Recognition of an avian immunoglobulin domain by a helical minibinder

A helix keeps most of its backbone hydrogen bonds to itself, so it must recognize a surface of strands and loops largely through side chains. The site in this case, on an immunoglobulin domain-containing protein from birds (Neognathae), mixed exposed hydrophobic groups with charges and polar backbone. The problem was to give each a suitable partner within a single pose.

Target sequence: MIISKAKTNGVIDQSPLSVIAQQGESINITCTLESAHEEIIFFKAHIQLEKLLHASSQKAVTISHAFANRLEFSNQEKELVITLHNLQKNDTDMYVCAAVLKNSLTMSESGTMVLVEGTVCLIRNN

Starting binder, 92 residues: MSKEELIDLIEKFLKIISGKFSNAIEKLKKAKTKEERKKVVDELVKEIKKEEKKEEKEFKKTSDPQLKDAMKQMFKNRDSFAERLKEIVEKQ

Predicted starting complex, target first:
């Protein structure tokens, strides 16, 4: 009798799935991993690609210049919490955690869709 | 591949797709009707699927098992973002 427990092993659980923000607001994005990682990377991924955060145990943390004064983070063994401050219209994007494990790279399947009000006029009721 | 090379390849693929998303967003800002916005999103979905076929071919050439999960996860994330844009347009 074999019970499958490995379904979520190596998966990044990212929340929230989406958020609608007013200009100037702050939001939190949480990424939870099932296993220890060597490096964690946080991407602004789809509209204007930017690596916002790159952290490893061996090197200084790198934060992108565009977010240097607007990004805070807490990086624990299995949890990354990112706070993005003072959101502006061009911050609308999909945000994705990725992790470097010993022999692989994994990424959040869901990401977090951040919609800042006024980016696309058609987005009023979502 | 080294860790740095793995990350660089993922960034390369994301960069190509970001051009397509950015172009679609600019077209959505200019669209005057729901029908025009729907056509923009439908075209974007087609362009994304075309690019995924190219990326799948490139992944097979490298044959690096370290990327297997990341590539699948990247495709799912990208498809999810396009689907959410489509839902937004359809709700107008």
């Amino acid at each position: 009798m074999i019970i499958s427990k490995a379904k979520t092993n190596g998966v990044i659980d990212q929340s929230p799935l989406s958020v609608i923000a007013q200009q100037g607001e702050s939001i939190n994005i949480t990424c939870t991993l099932e296993s220890a990682h060597e490096e964690i990377i946080f991407f602004k991924a789809h509209i204007q690609l930017e690596k916002l955060l790159h952290a490893s145990s061996q090197k200084a943390v790198t934060i992108s210049h565009a977010f240097a004064n607007r990004l805070e983070f807490s990086n624990q063994e299995k949890e990354l919490v990112i706070t993005l401050h003072n959101l502006q219209k061009n911050d609308t994007d999909m945000y994705v955690c990725a992790a470097v494990l010993k022999n692989s790279l994994t990424m959040s399947e869901s990401g977090t869709m951040v919609l800042v009000e006024g980016t696309v006029c058609l987005i009023r009721n979502n | 591949m080294s860790k740095e090379e793995l990350i660089d390849l993922i960034e390369k693929f994301l960069k190509i797709i970001s051009g397509k998303f950015s172009n679609a967003i600019e077209k959505l800002k200019k669209a005057k009707t729901k029908e025009e916005r729907k056509k923009v999103v439908d075209e974007l979905v087609k362009e994304i699927k075309k690019e995924e076929k190219k990326e799948e071919k490139e992944f097979k050439k490298t044959s690096d098992p370290q990327l297997k999960d990341a590539m699948k996860q990247m495709f799912k994330n990208r498809d999810s973002f396009a689907e959410r844009l489509k839902e937004i347009v359809e709700k107008q």

All structures and binding effects described here were computed, and none came from experiment.

The binder faced the target mainly with its first and third helices. At each step a script made one edit to the incumbent, the best design so far. Edited residues belong to the binder, and the residues they touch belong to the target.

1. Leu14Val shortened a side chain in helix 1 that had rested against the target's Phe43 and Leu49. Binding-wise, the variant was predicted to be severely impaired, and the starting design remained the incumbent. Valine reached only Leu49, while binder Lys3 and Ile7 lost contacts farther along the helix. The position probably needed enough length to reach the Phe43 ring.

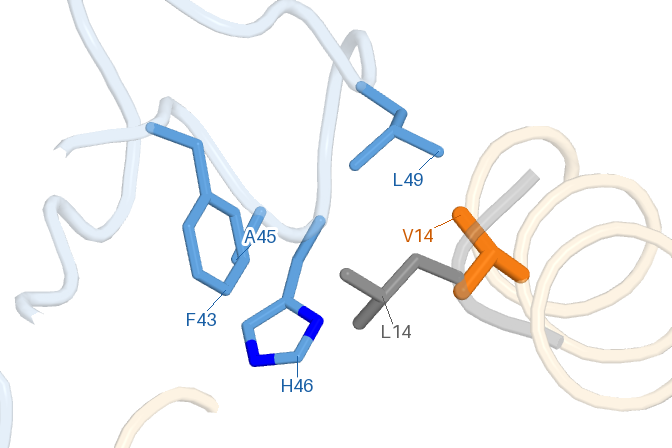
Leu14Val near Phe43 and Leu49, with the old side chain gray, the new one orange and target residues blue. Dashes in these pictures mark polar contacts in a single prediction; a bond that most other predictions lack is treated as absent in the text.

2. Ser18Val replaced a helix 1 serine that had only grazed the target loop at His46, Ile47 and Leu49. In short, binding was likely much worse, and the edit was dropped. The variant could not be placed on the target with confidence, so no new contacts could be read. A branched, nonpolar group may have been ill suited to the loop's polar backbone.

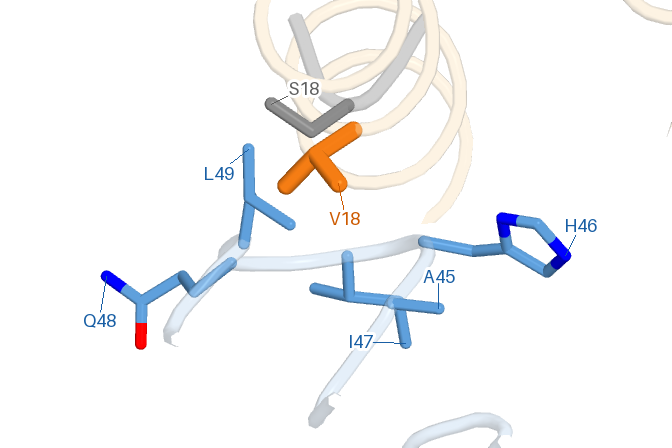
Ser18Val, laid onto the earlier pose, beside His46, Ile47 and Leu49.

3. Lys76Met removed the charge from a helix 3 residue that had lain against Glu109 and formed a salt bridge with it. The edit was expected to leave the complex essentially unchanged, and lysine stayed. Methionine kept the packing without the ion pair. Water competes well for exposed charges, which may explain why this bridge seemed dispensable.

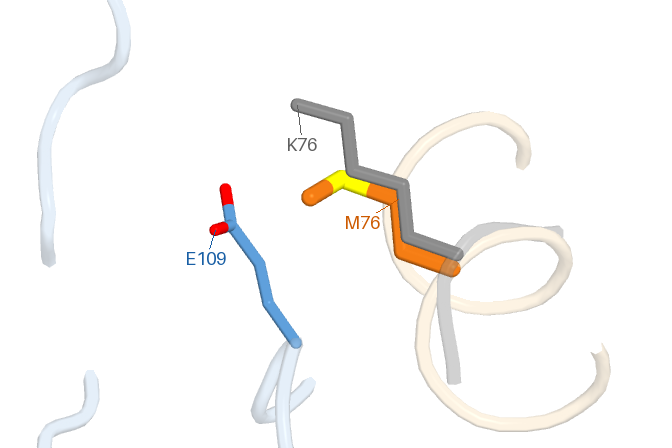
Lys76Met beside Glu109.

4. Gln92Leu altered the binder's last residue, which had touched Leu122 and hydrogen-bonded to its backbone. Predicted binding was impaired, and the incumbent stood. Leucine retained the contact but lost the bond. Distant contacts also changed, with binder Lys3 losing its salt bridge to target Glu38, so the missing hydrogen bond was perhaps only part of the cause.

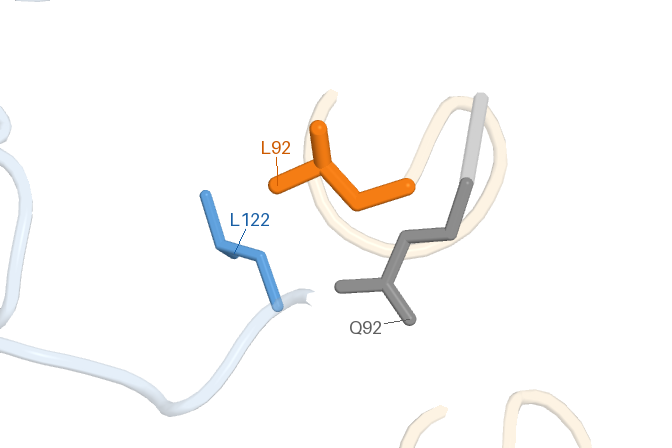
Gln92Leu beside Leu122, with the old binder laid onto the new pose.

5. Met74Tyr put an aromatic ring in helix 3, where methionine had scarcely reached Met107. The likely result was worse binding, and the edit was set aside. Tyrosine bonded to the Ala45 backbone and met His46 and Met107, but the pose shifted and binder Lys3 and Ile7 lost partners. The ring apparently gained its contacts at the expense of the overall fit.

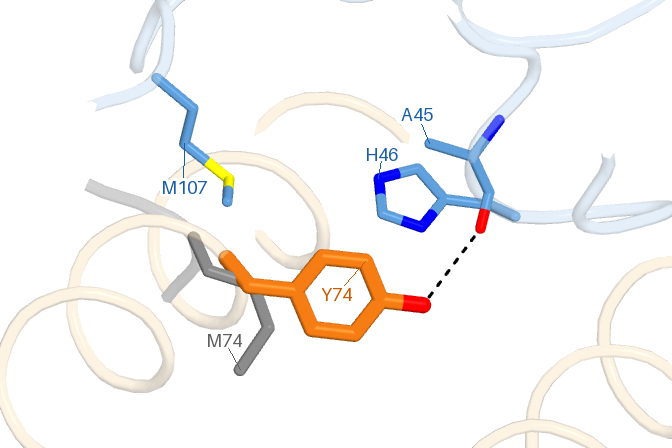
Met74Tyr among Ala45, His46 and Met107.

6. Gln73Ala trimmed a helix 3 residue that had lain along Thr106, Met107 and Glu109, hydrogen-bonding to Thr106 and the Met107 backbone. The edit was expected to strengthen the complex, and the variant became the incumbent. Alanine touched Met107 and Glu109 but made neither bond, and a few contacts vanished elsewhere. The contacts did not explain the gain; alanine's preference for helices, or relief of crowding, may have contributed.

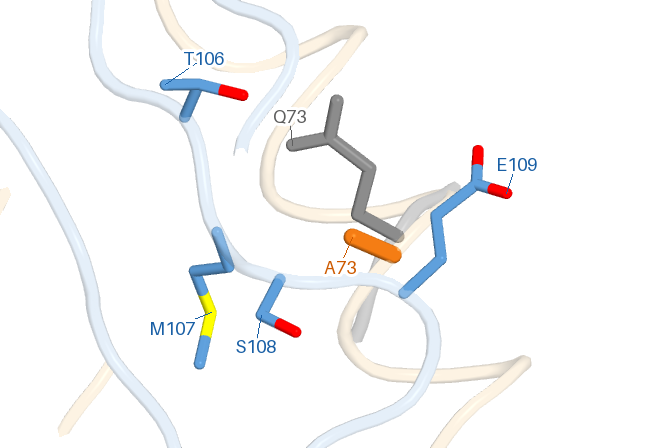
Gln73Ala against Thr106, Met107 and Glu109.

7. Ser18Asn placed an amide where serine had brushed His46, Ile47 and Leu49. In terms of predicted binding, the variant was improved, and it became the incumbent, carrying Ala73 with it. Asparagine hydrogen-bonded to the backbone of Ala45, His46 and Leu49 and nestled against Ile47 and Gln48. Its amide, both donor and acceptor, probably satisfied loop groups that serine was too short to engage and valine could not bond to.

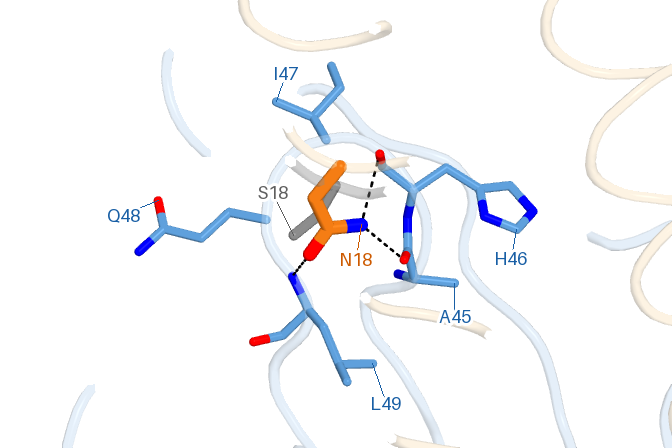
Ser18Asn at the loop from Ala45 to Leu49.

8. Ala70Met enlarged a helix 3 residue that had sat against Leu105 and Thr106. The forecast, in brief, was worse binding, so alanine stayed. Methionine added Met107, but binder Lys3 exchanged its Glu38 salt bridge for backbone bonds, and binder Ile7 left Ile41 and Val100 for Leu105. The extra bulk seemed to disturb the seating of neighboring helix 1.

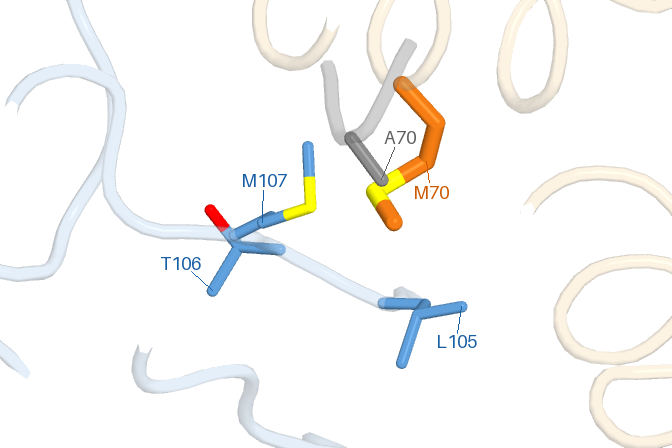
Ala70Met against Leu105, Thr106 and Met107.

9. Asn77Ser shortened a helix 3 residue that had touched Val96, hydrogen-bonded to His46 and the Ser108 backbone, and paired backbone to backbone with Glu109. The complex was expected to be about as strong as before, and asparagine was retained. Serine gave up Val96 and Ser108 but kept the bonds to His46 and Glu109, which suggested that a small polar residue sufficed.

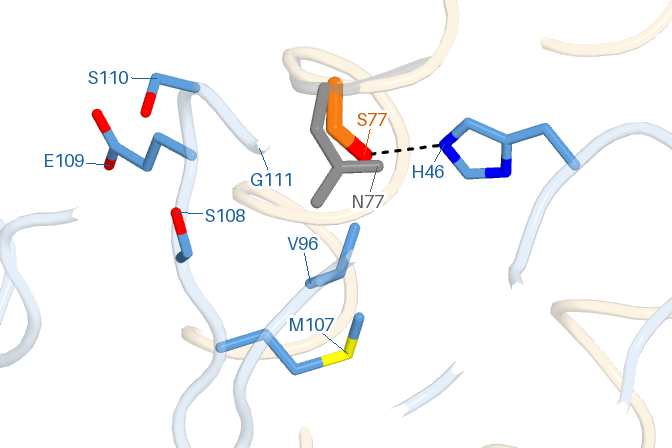
Asn77Ser near His46, Val96, Ser108 and Glu109.

10. Asn18Tyr substituted a phenol for the amide that had bonded to the backbone of Ala45, His46 and Leu49. Modelled binding was severely impaired, and the edit was discarded. Tyrosine touched only Ala45 and made none of those bonds, while binder Glu11 and Phe21 lost Leu49 and Ile47, respectively. The ring was probably too large to sit within the loop.

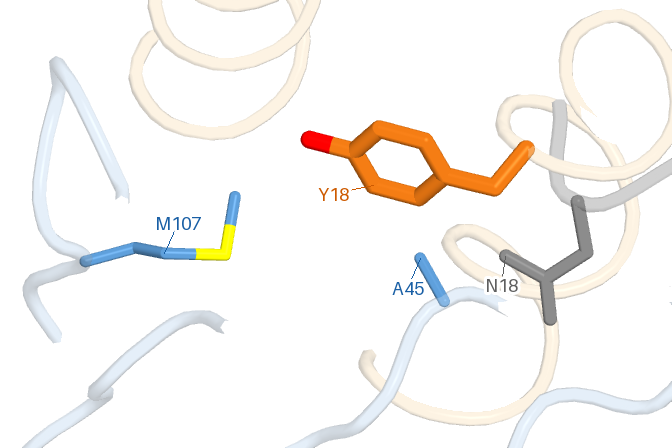
Asn18Tyr near Ala45 and Met107, with the old binder laid onto the new pose.

11. Ser22Lys lengthened a helix 1 residue that had made only glancing contact with Ile47. The short version was likely no change, and serine stayed. Lysine lay against Ile47, and binder Ile88 regained contact with Leu122. Such packing by a flexible side chain at the rim was apparently worth little.

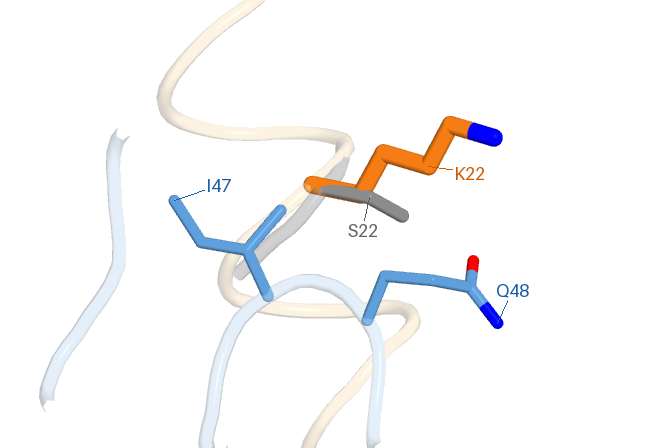
Ser22Lys beside Ile47 and Gln48.

12. Ile7Val took one carbon from a helix 1 residue that had bridged Ile41 and Val100. The edit was expected to make little difference to the complex, and the incumbent held. Valine kept Ile41 and lost Val100. That contact seemed expendable by itself, so its loss in earlier steps may have been a symptom of wider disturbance.

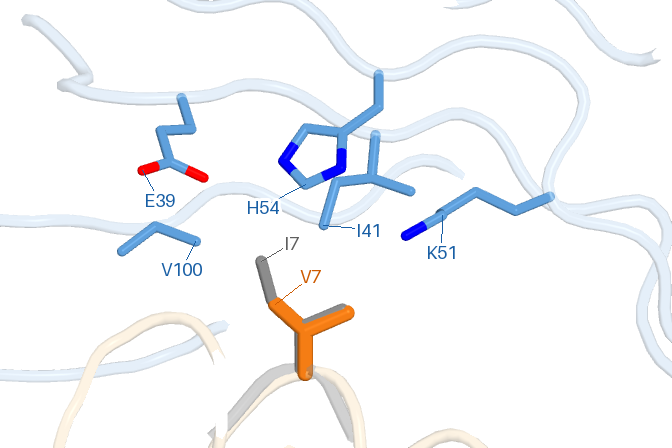
Ile7Val near Ile41 and Val100.

13. Arg84Trp replaced a helix 3 arginine that had leaned on Leu17 and Met113 and hydrogen-bonded to the backbone of Leu17 and Ser110. Computed binding was greatly impaired, and arginine remained. Tryptophan met Thr92 and Met113 but made neither bond, and binder Asn18 lost its bond to Ala45. A rigid indole presumably could not reproduce arginine's reach and hydrogen bonding, and its bulk may have unsettled the interface.

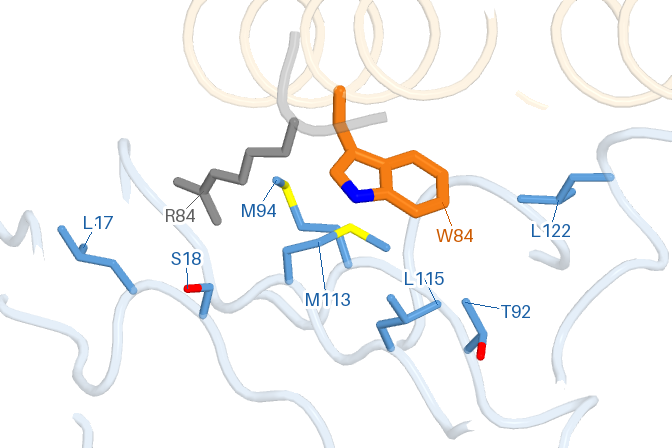
Arg84Trp near Leu17, Thr92 and Met113.

14. Leu14Met offered an unbranched chain in place of the leucine that had contacted Phe43 and Leu49. The likely outcome was no change in binding, so leucine was kept. Methionine preserved both contacts and added Ala45 and Met107. Together with the valine result, this suggested that reaching Phe43 mattered and that further contact added little.

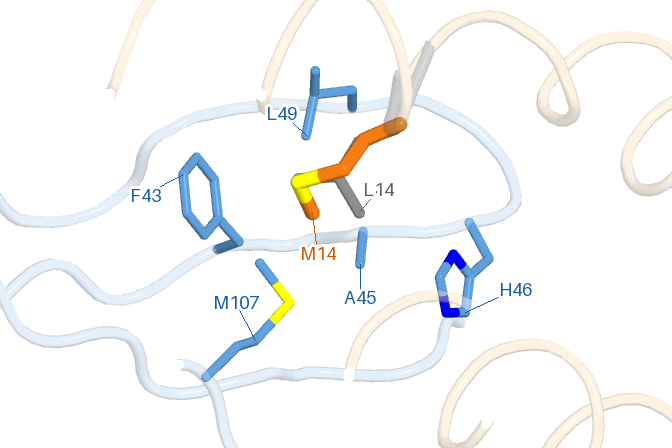
Leu14Met among Phe43, Ala45, Leu49 and Met107.

15. Asn18Ile exchanged the amide bonded to the Ala45, His46 and Leu49 backbone for a hydrocarbon of similar size. The edit was expected to weaken the complex, and it was not adopted. Isoleucine touched Gln48 and Leu49 without hydrogen bonding, and binder Arg78 lost its hold on His46. Filling the space was apparently no substitute for pairing with the backbone.

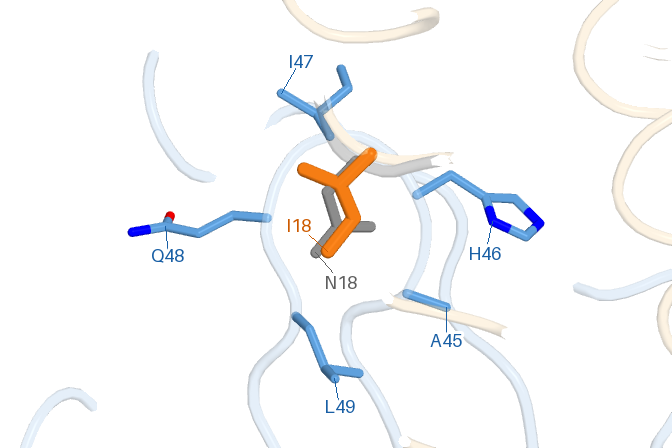
Asn18Ile at the loop from Ala45 to Leu49.

16. Lys29Asn changed a helix 1 residue that had no lasting contact with the target. Binding-wise, the variant was predicted to be much the same, and lysine stayed. Asparagine bonded to the backbone of Thr119 and Val120, while binder Arg84 lost its bond to Ser110. The changes may have offset each other, or bonds at this edge may have counted for little.

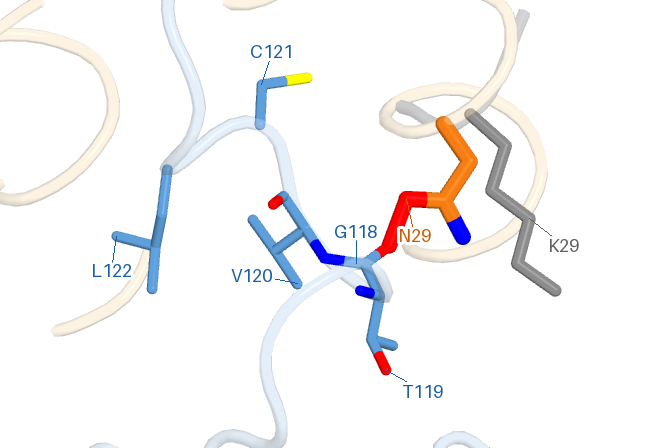
Lys29Asn near Thr119 and Val120.

17. Ser80Gln extended a helix 3 residue that had skimmed Met94 and Ser110. In short, no real change in binding was likely, and serine was retained. Glutamine also came near Glu109, but all its contacts remained tenuous. The added length seemed to find no firm partner.

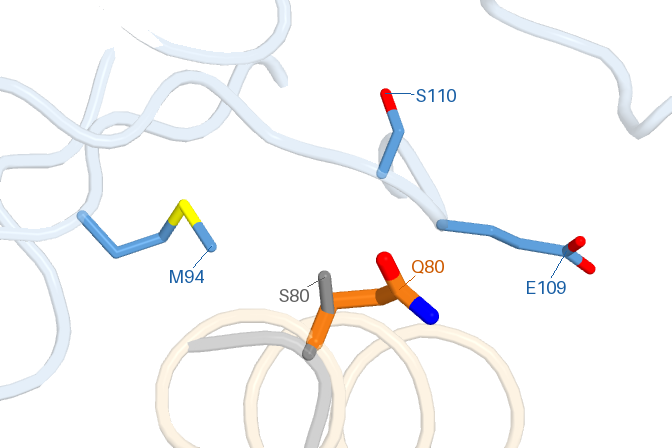
Ser80Gln near Met94, Glu109 and Ser110.

18. Ile10Val shortened a helix 1 residue that had packed against Leu105 and Met107. The edit was expected to leave the complex about as it was, and isoleucine stayed. Valine held only Leu105, but binder Met74 now engaged Met107 and binder Leu6 reached Leu105. These neighbors may have compensated.

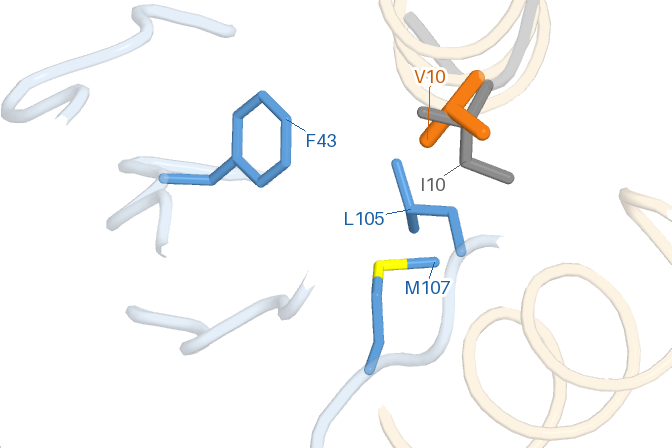
Ile10Val near Phe43, Leu105 and Met107.

The best design overall was the incumbent from step 7, carrying Gln73Ala and Ser18Asn. It was predicted to bind better than the starting design, and its interface was modelled with confidence.

Final binder: MSKEELIDLIEKFLKIINGKFSNAIEKLKKAKTKEERKKVVDELVKEIKKEEKKEEKEFKKTSDPQLKDAMKAMFKNRDSFAERLKEIVEKQ

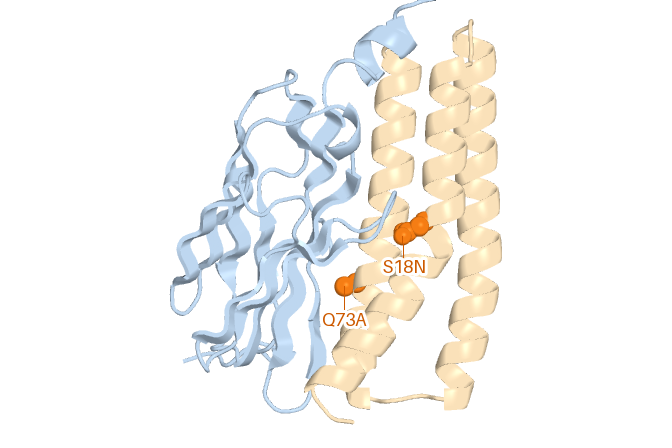
The final complex, with the target pale blue, the binder pale orange and the side chains changed by Ser18Asn and Gln73Ala as orange spheres.

The predictions favored a binder that combined hydrophobic packing with hydrogen bonds to the target's backbone. Binder position 18 was best served by asparagine, facing the loop from Ala45 to Leu49; valine, isoleucine and tyrosine all fared poorly there. Position 14 needed a hydrophobic chain long enough to reach target Phe43, either leucine or methionine. Position 84 favored arginine, bonded to the backbone of target Leu17 and Ser110, over tryptophan, and position 92 favored glutamine over leucine. Alanine was preferred at 70 and 73, against the target stretch from Leu105 to Glu109.

Binder positions 7 and 10 accepted valine as well as isoleucine, and 77 accepted either small polar residue tried. Binder Phe21 and Phe81 both lay against target His46 and Ile47 but were never varied, so their contribution remained untested. The edits at 22, 29, 76 and 80 mattered little. What the predictions warned against was added bulk at 70 or 74, too short a chain at 14, and trading backbone hydrogen bonds at 18, 84 or 92 for hydrophobic contact.